# Sequence changes in an antibody Fv against an HMA domain-containing protein

The target was an HMA domain-containing protein: MDGHGNTHRTGARPMSTTVFAVDGMSCGHCEKTVSAGLAVLPGVTAVTADAKAGRVTVTGDVDEAGVRAAVDEAGFVLTGRV

The starting heavy chain (HC) and light chain (LC), each numbered sequentially, were: VH: QVQLQESGPGLVKPSETLSLTCTVSGFIPSINALHWVRQAPGKGLEWLGVIYGLTVTDYNTPFTSRLTISVDTSKNQFSLKLSSVTAADTAVYYCARFFSGALAHWGQGTLVTVSS VL: EIVLTQSPDFQSVTPKEKVTITCRASQSVGRDLHWYQQKPDQSPKLLIKHASTLESGIPSRFSGSGSGTDFTLTINSLEAEDAATYYCQQIWNDPATFGQGTKLEIK

The predicted pose of the binder on its target:
Amino acid sequence: MDGHGNTHRTGARPMSTTVFAVDGMSCGHCEKTVSAGLAVLPGVTAVTADAKAGRVTVTGDVDEAGVRAAVDEAGFVLTGRV
Amino acid sequence: QVQLQESGPGLVKPSETLSLTCTVSGFIPSINALHWVRQAPGKGLEWLGVIYGLTVTDYNTPFTSRLTISVDTSKNQFSLKLSSVTAADTAVYYCARFFSGALAHWGQGTLVTVSS
Amino acid sequence: EIVLTQSPDFQSVTPKEKVTITCRASQSVGRDLHWYQQKPDQSPKLLIKHASTLESGIPSRFSGSGSGTDFTLTINSLEAEDAATYYCQQIWNDPATFGQGTKLEIK
């Protein structure tokens, strides 16, 4: 699965997990804001945000540009993949 | 460029439901957190609750049975409903956007008076 | 619930004085302590976030310090326009809470 487009498939899709480094999260409200914003992105099935570690774990077929836009919208900075 | 504006009736009768909207621009409602805060005349700020994105809400404990916060993304509007109001609910109501870890953007506030 | 207690409740101050307002949390909030200014008939305005980070557009005479449970807002060389009520806030845990406010008036 290349992770983009609206291509319909008949086979099972492998679950993937991607970890992003995110700067600026400091609190539980930060985690919930980022998690809720990422959860609405196409292809996302689960999100865990960890402000202490500065990391966000996304399960699903995700577009990094979309993840960056959602992180930026909350006022934080996506610094890369882990 | 970010703007928030509260609107709703200025007068609500006791026992009825207070309904407010917060119309927003300059940010995407579905991937933001929006808080409601109120201030009774001459008193301090009181946090009411938050909606994260589309459906995840947290309410301050005294309001859990009376408060509903929701969003309509097609109208860029957040809503607050507070049921069974009394004179103690008379306040200026603010909506505020969480950004970079704090409530960075505030509406102008709207006064709601609960009176017979 | 985390209670924030501000001191003093009220202070009458002279222009150009240094003013210190404190905020004490009932349990640690790390550096998740924010300061707001509210002038009469206006919305609160964010001044300082995360204990010490000055928000864009806020004059440099405002500063903040502290971590854990004890926090301070300092106004260096007070100006007449700084007459307002000041609130601390934590959003570390649910529910988010505000301090009771500190009102500054000009003598």

All structures and outcomes were computed rather than measured, with each change judged by how a structure prediction model scored the interface.

## 1. HC D58N + HC F98V

HC D58N + HC F98V weakened predicted binding, so the starting design remained the parent sequence. HC D58 had formed a salt bridge with target K32, which neutral asparagine only grazed. HC F98 had rested against target H29, C30 and T33, whereas the shorter valine made no lasting contact. Either loss could have been responsible.

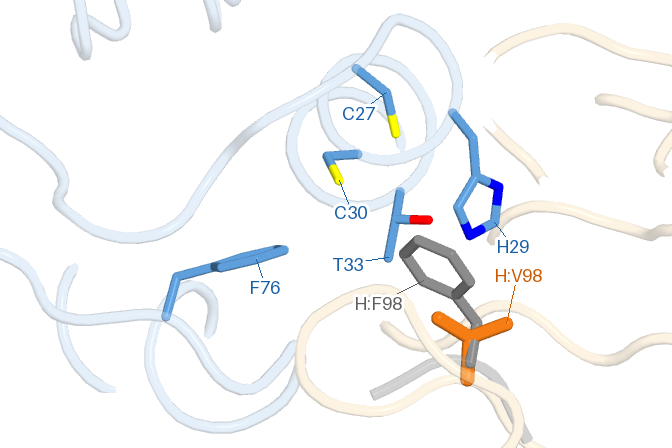
HC F98V is shown near target H29, C30 and T33, with the old side chain gray, the new one orange and target residues blue. Dashes in these pictures mark polar contacts in a single prediction; some don't hold up in repeat predictions, and the text doesn't count them.

## 2. LC W92E

LC W92E left the score about level and was not kept. Tryptophan and glutamate both merely brushed target S26, C27 and G28, which may explain why such different side chains were interchangeable.

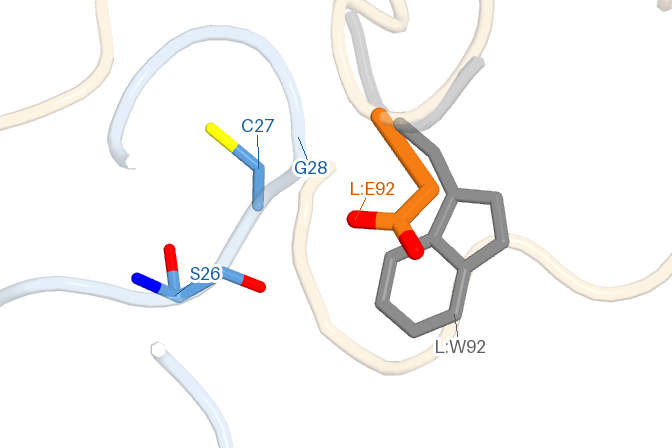
LC W92E is shown beside target S26, C27 and G28.

## 3. HC S100Y + LC D32Q

The variant HC S100Y + LC D32Q was far inferior by the score and was dropped. HC S100 had hydrogen-bonded to the backbone of target A74 and G75. Tyrosine lay against target G75 and F76 but made neither bond, suggesting that its ring was too bulky for that close approach. LC Q32 gained a hydrogen bond to target S26 while LC H50 lost one, so the LC change may also have contributed.

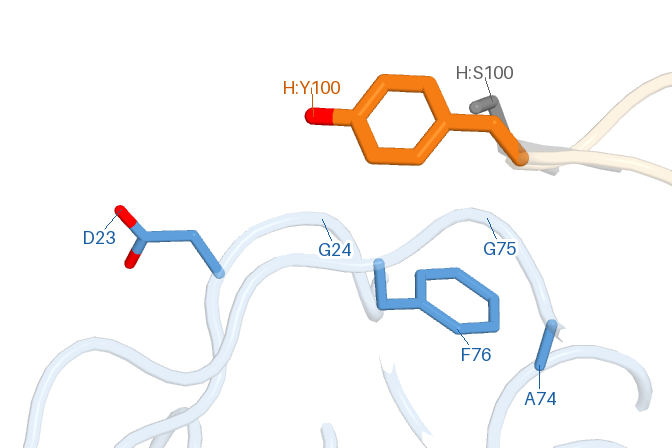
HC S100Y is shown with target A74, G75 and F76.

## 4. HC I31N

With HC I31N the Fv was less likely to bind, by the model, and the parent sequence stood. Isoleucine had spanned target G37, A70 and E73, all in helices, but asparagine retained only E73. A polar amide probably covered the nonpolar glycine and alanine surface less well.

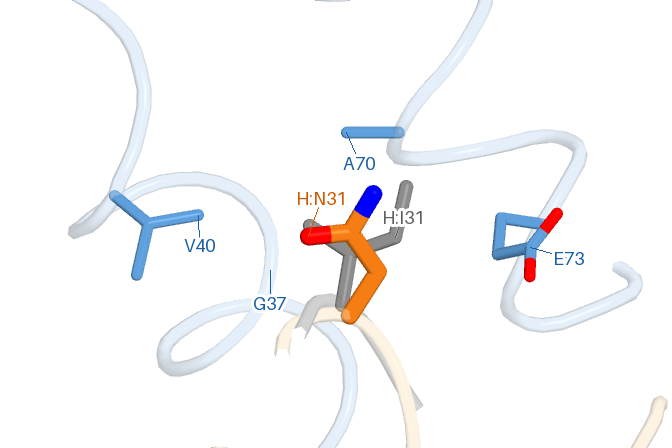
HC I31N is shown with target G37, V40, A70 and E73.

## 5. LC N93Q

LC N93Q made no appreciable difference to predicted binding and was set aside. Despite its extra methylene group, glutamine only skimmed target H29, as asparagine had. Neighboring LC D94 gained packing against that histidine without evident benefit.

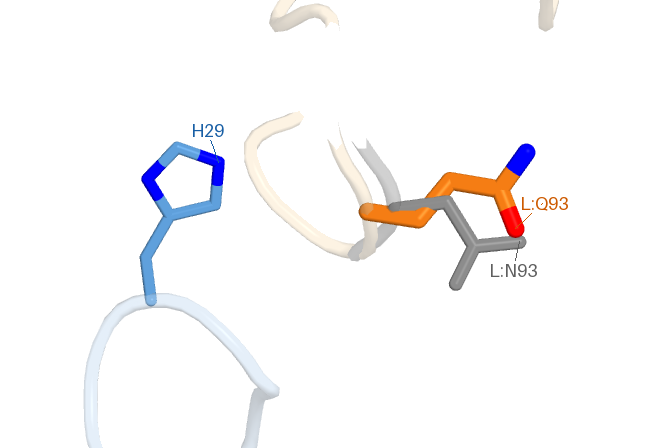
LC N93Q is shown near target H29.

## 6. HC I31L + LC I91L

HC I31L + LC I91L was superior by the score and became the parent sequence. HC L31 preserved the contacts with target G37, A70 and E73. LC L91 still leaned on target H29 and added a backbone-to-backbone hydrogen bond with it. Elsewhere, HC F98 reached target C27 and F76, and LC D32 also met C27.

Leucine branches one carbon farther from the backbone than isoleucine, which may have let the loops settle more closely. Neither change was tested alone, so neither could be given the credit.

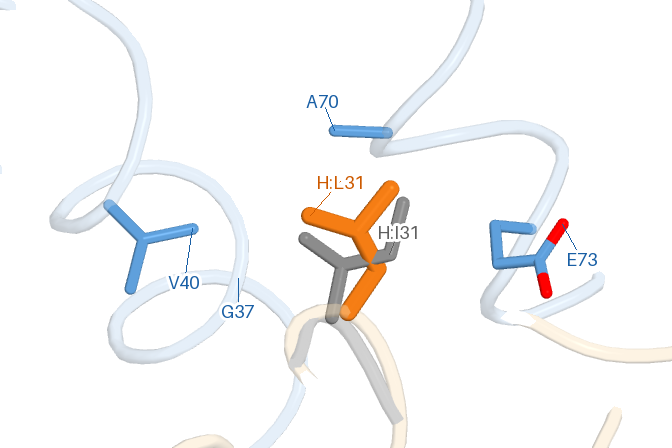
HC I31L is shown with target G37, V40, A70 and E73.

## 7. LC N93S

LC N93S scored much like the new parent sequence and was not adopted. Serine, too, had only a glancing contact with target H29. The salt bridge between HC R97 and target E73 disappeared at no apparent cost.

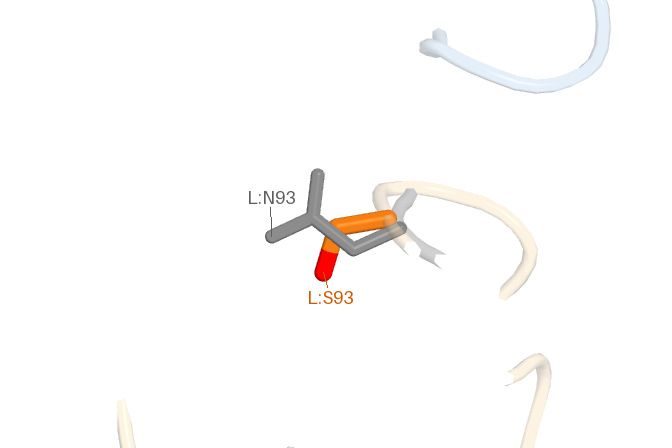
LC N93S is shown with no target residue close enough to draw.

## 8. HC L31F

Predicted binding held steady with HC L31F, and leucine was retained. Phenylalanine kept the contacts with target G37, A70 and E73 and extended to V40 and L41. The site seemed to have room for a larger hydrophobic group, but touching more residues brought no advantage.

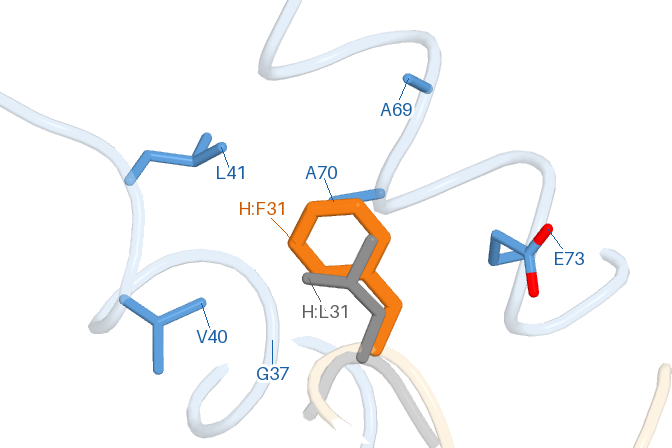
HC L31F is shown among target G37, V40, L41, A70 and E73.

## 9. HC F99Y

The HC F99Y variant was about as likely to bind as the parent sequence, by the model, and was not pursued. Both rings lay against target E73, A74 and G75, and the added hydroxyl found no hydrogen-bond partner on the target.

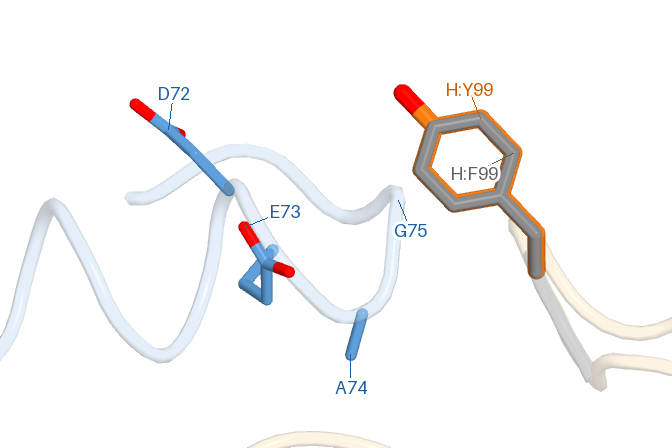
HC F99Y is shown beside target E73, A74 and G75.

## 10. HC A33F

HC A33F made predicted binding much weaker and was rejected. Alanine had sat against target T33, and phenylalanine touched K32 as well. However, HC Y52 lost target T33, HC F98 lost target C27, and LC W92 lost its backbone hydrogen bond with target G28. The ring probably crowded a space suited to a methyl group and displaced other parts of the interface.

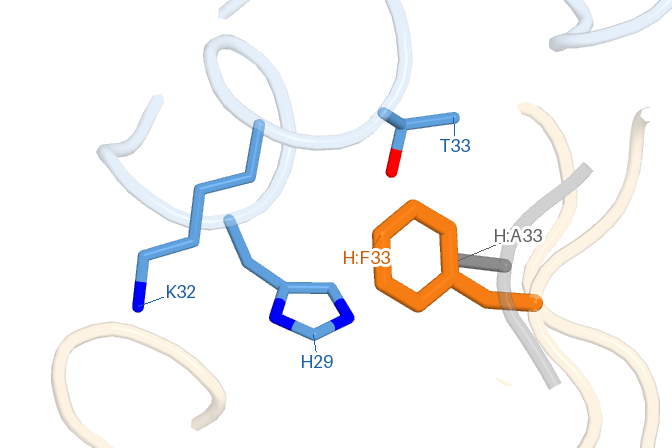
HC A33F is shown with target H29, K32 and T33.

## 11. HC G53Y

By the model, HC G53Y was far less likely to bind, so glycine stayed. Glycine had scarcely met target A36, whereas tyrosine pressed against T33, A36 and G37 and hydrogen-bonded to the T33 backbone. Only the contact between HC F98 and target C27 was lost, so the contacts did not readily explain so large a drop. The loop may have needed glycine's small size or backbone freedom beside the target helix.

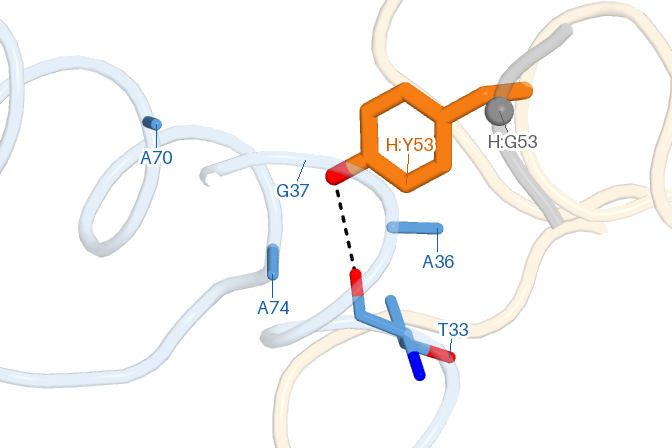
HC G53Y is shown with target T33, A36 and G37.

## 12. LC D94N

LC D94N was equivalent by the score and was not carried forward. Asparagine kept the hydrogen bond to target H29 but gave up the packing against it and the salt bridge with target K32. That charge pair appeared dispensable, perhaps because HC D58 also paired with the lysine.

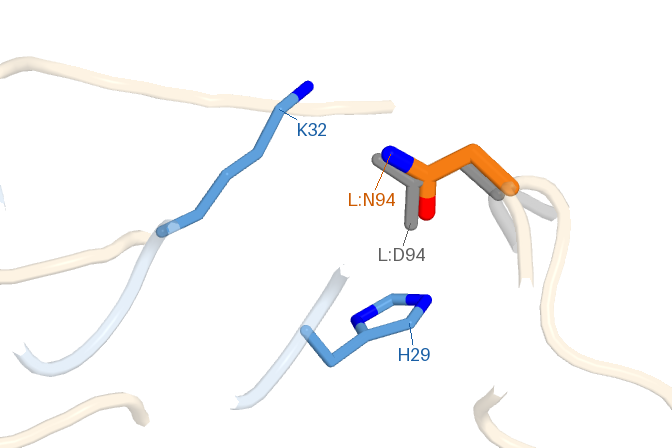
LC D94N is shown with target H29 and K32.

## 13. HC H35L + LC W92Y

HC H35L + LC W92Y left predicted binding essentially unchanged, and neither change was kept. The faint contact between HC H35 and target H29 vanished. LC Y92 lacked the backbone hydrogen bond that tryptophan had made with target G28, and some packing elsewhere lapsed. These contacts were either minor or offset in ways that were not apparent.

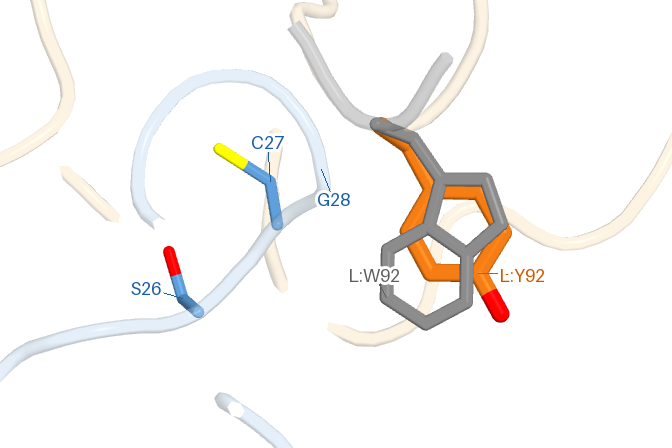
LC W92Y is shown beside target S26, C27 and G28.

## 14. HC S30T + HC S100F

HC S30T + HC S100F was far inferior by the score and was discarded. HC T30, like serine, stayed at the fringe of target A36, G37 and V40. HC F100 contacted target G75 and F76 and made a backbone hydrogen bond with G75, but the bond to A74 was gone. HC F99 also lost target E73 and A74, and HC R97 lost its salt bridge.

Both variants with an aromatic residue at HC 100 therefore fared badly. This pointed to crowding there, although each carried a second change.

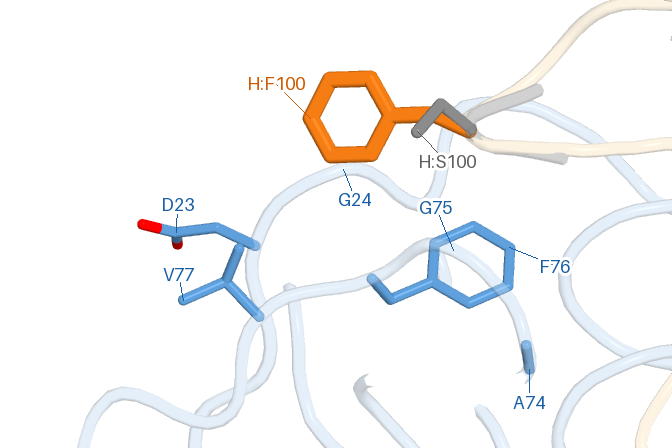
HC S100F is shown with target A74, G75 and F76.

## 15. LC P95D

LC P95D strengthened predicted binding and entered the parent sequence. Proline had made no consistent target contact, whereas the aspartate backbone hydrogen-bonded to target H29, as did the backbone of LC N93. These gains came with the loss of the LC D94 hydrogen bond to H29 and some packing on target C27 and F76. Replacing proline frees a backbone NH and relaxes the loop, which may have mattered more than the added charge.

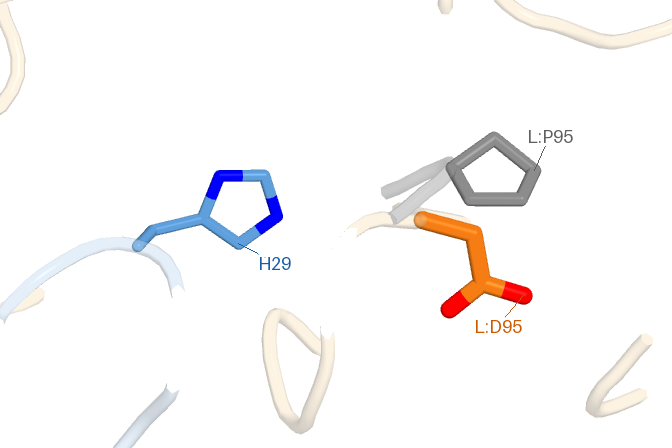
LC P95D is shown with target H29.

## 16. HC L34V

HC L34V made the Fv more likely to bind, by the model, and was kept. Neither residue made a stable contact with the target. LC D32 gained packing against target S26, while HC F98 lost target T33 and LC W92 lost its backbone bond with target G28. The contacts did not account for the gain; the smaller side chain may have acted indirectly on the position of its loop.

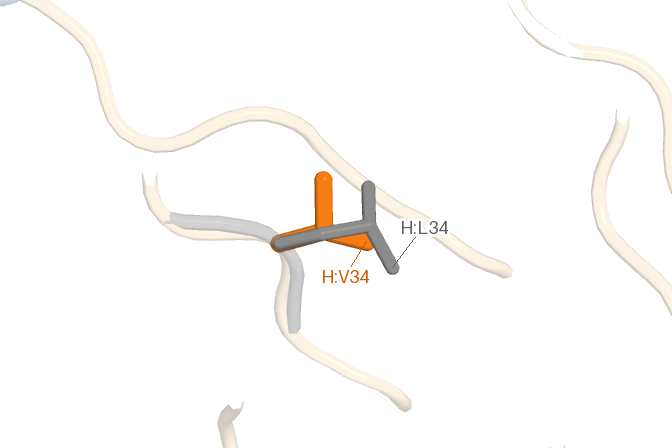
HC L34V is shown with no target residue near enough to draw.

## The final design and what the predictions favor

The best design combined HC I31L + HC L34V + LC I91L + LC P95D. It was far superior to the start by the score, and its interface was predicted with confidence.

Its sequence was: VH: QVQLQESGPGLVKPSETLSLTCTVSGFIPSLNAVHWVRQAPGKGLEWLGVIYGLTVTDYNTPFTSRLTISVDTSKNQFSLKLSSVTAADTAVYYCARFFSGALAHWGQGTLVTVSS VL: EIVLTQSPDFQSVTPKEKVTITCRASQSVGRDLHWYQQKPDQSPKLLIKHASTLESGIPSRFSGSGSGTDFTLTINSLEAEDAATYYCQQLWNDDATFGQGTKLEIK

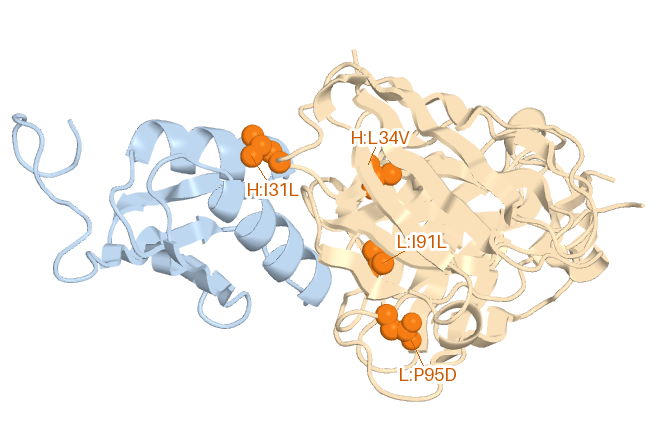
The whole final complex is shown with the target pale blue, the binder pale orange and the side chains that differ from the start as orange spheres.

The modelled interface centered on two parts of the target. Around target H29, K32 and T33, the predictions favored aromatic packing from HC Y52 and HC F98, an acidic HC D58 facing the lysine, and backbone hydrogen bonds to the histidine from LC N93 and LC D95, with LC L91 alongside. Around target A70 to G75, they favored a hydrophobic residue at HC 31, an aromatic ring at HC 99 and a small, hydrogen-bonding serine at HC 100. HC I28, N32 and R97 also hydrogen-bonded to target E73, though they, like HC Y52, were never varied.

The predictions also preferred valine to leucine at HC 34 and aspartate to proline at LC 95, and tolerated the changes tried at LC 92 to 94. They argued against asparagine at HC 31 and against giving up HC D58 and F98 together. Above all, they disfavored large rings at HC 33, HC 53 and probably HC 100, where small residues fared better even though the rings reached new target residues.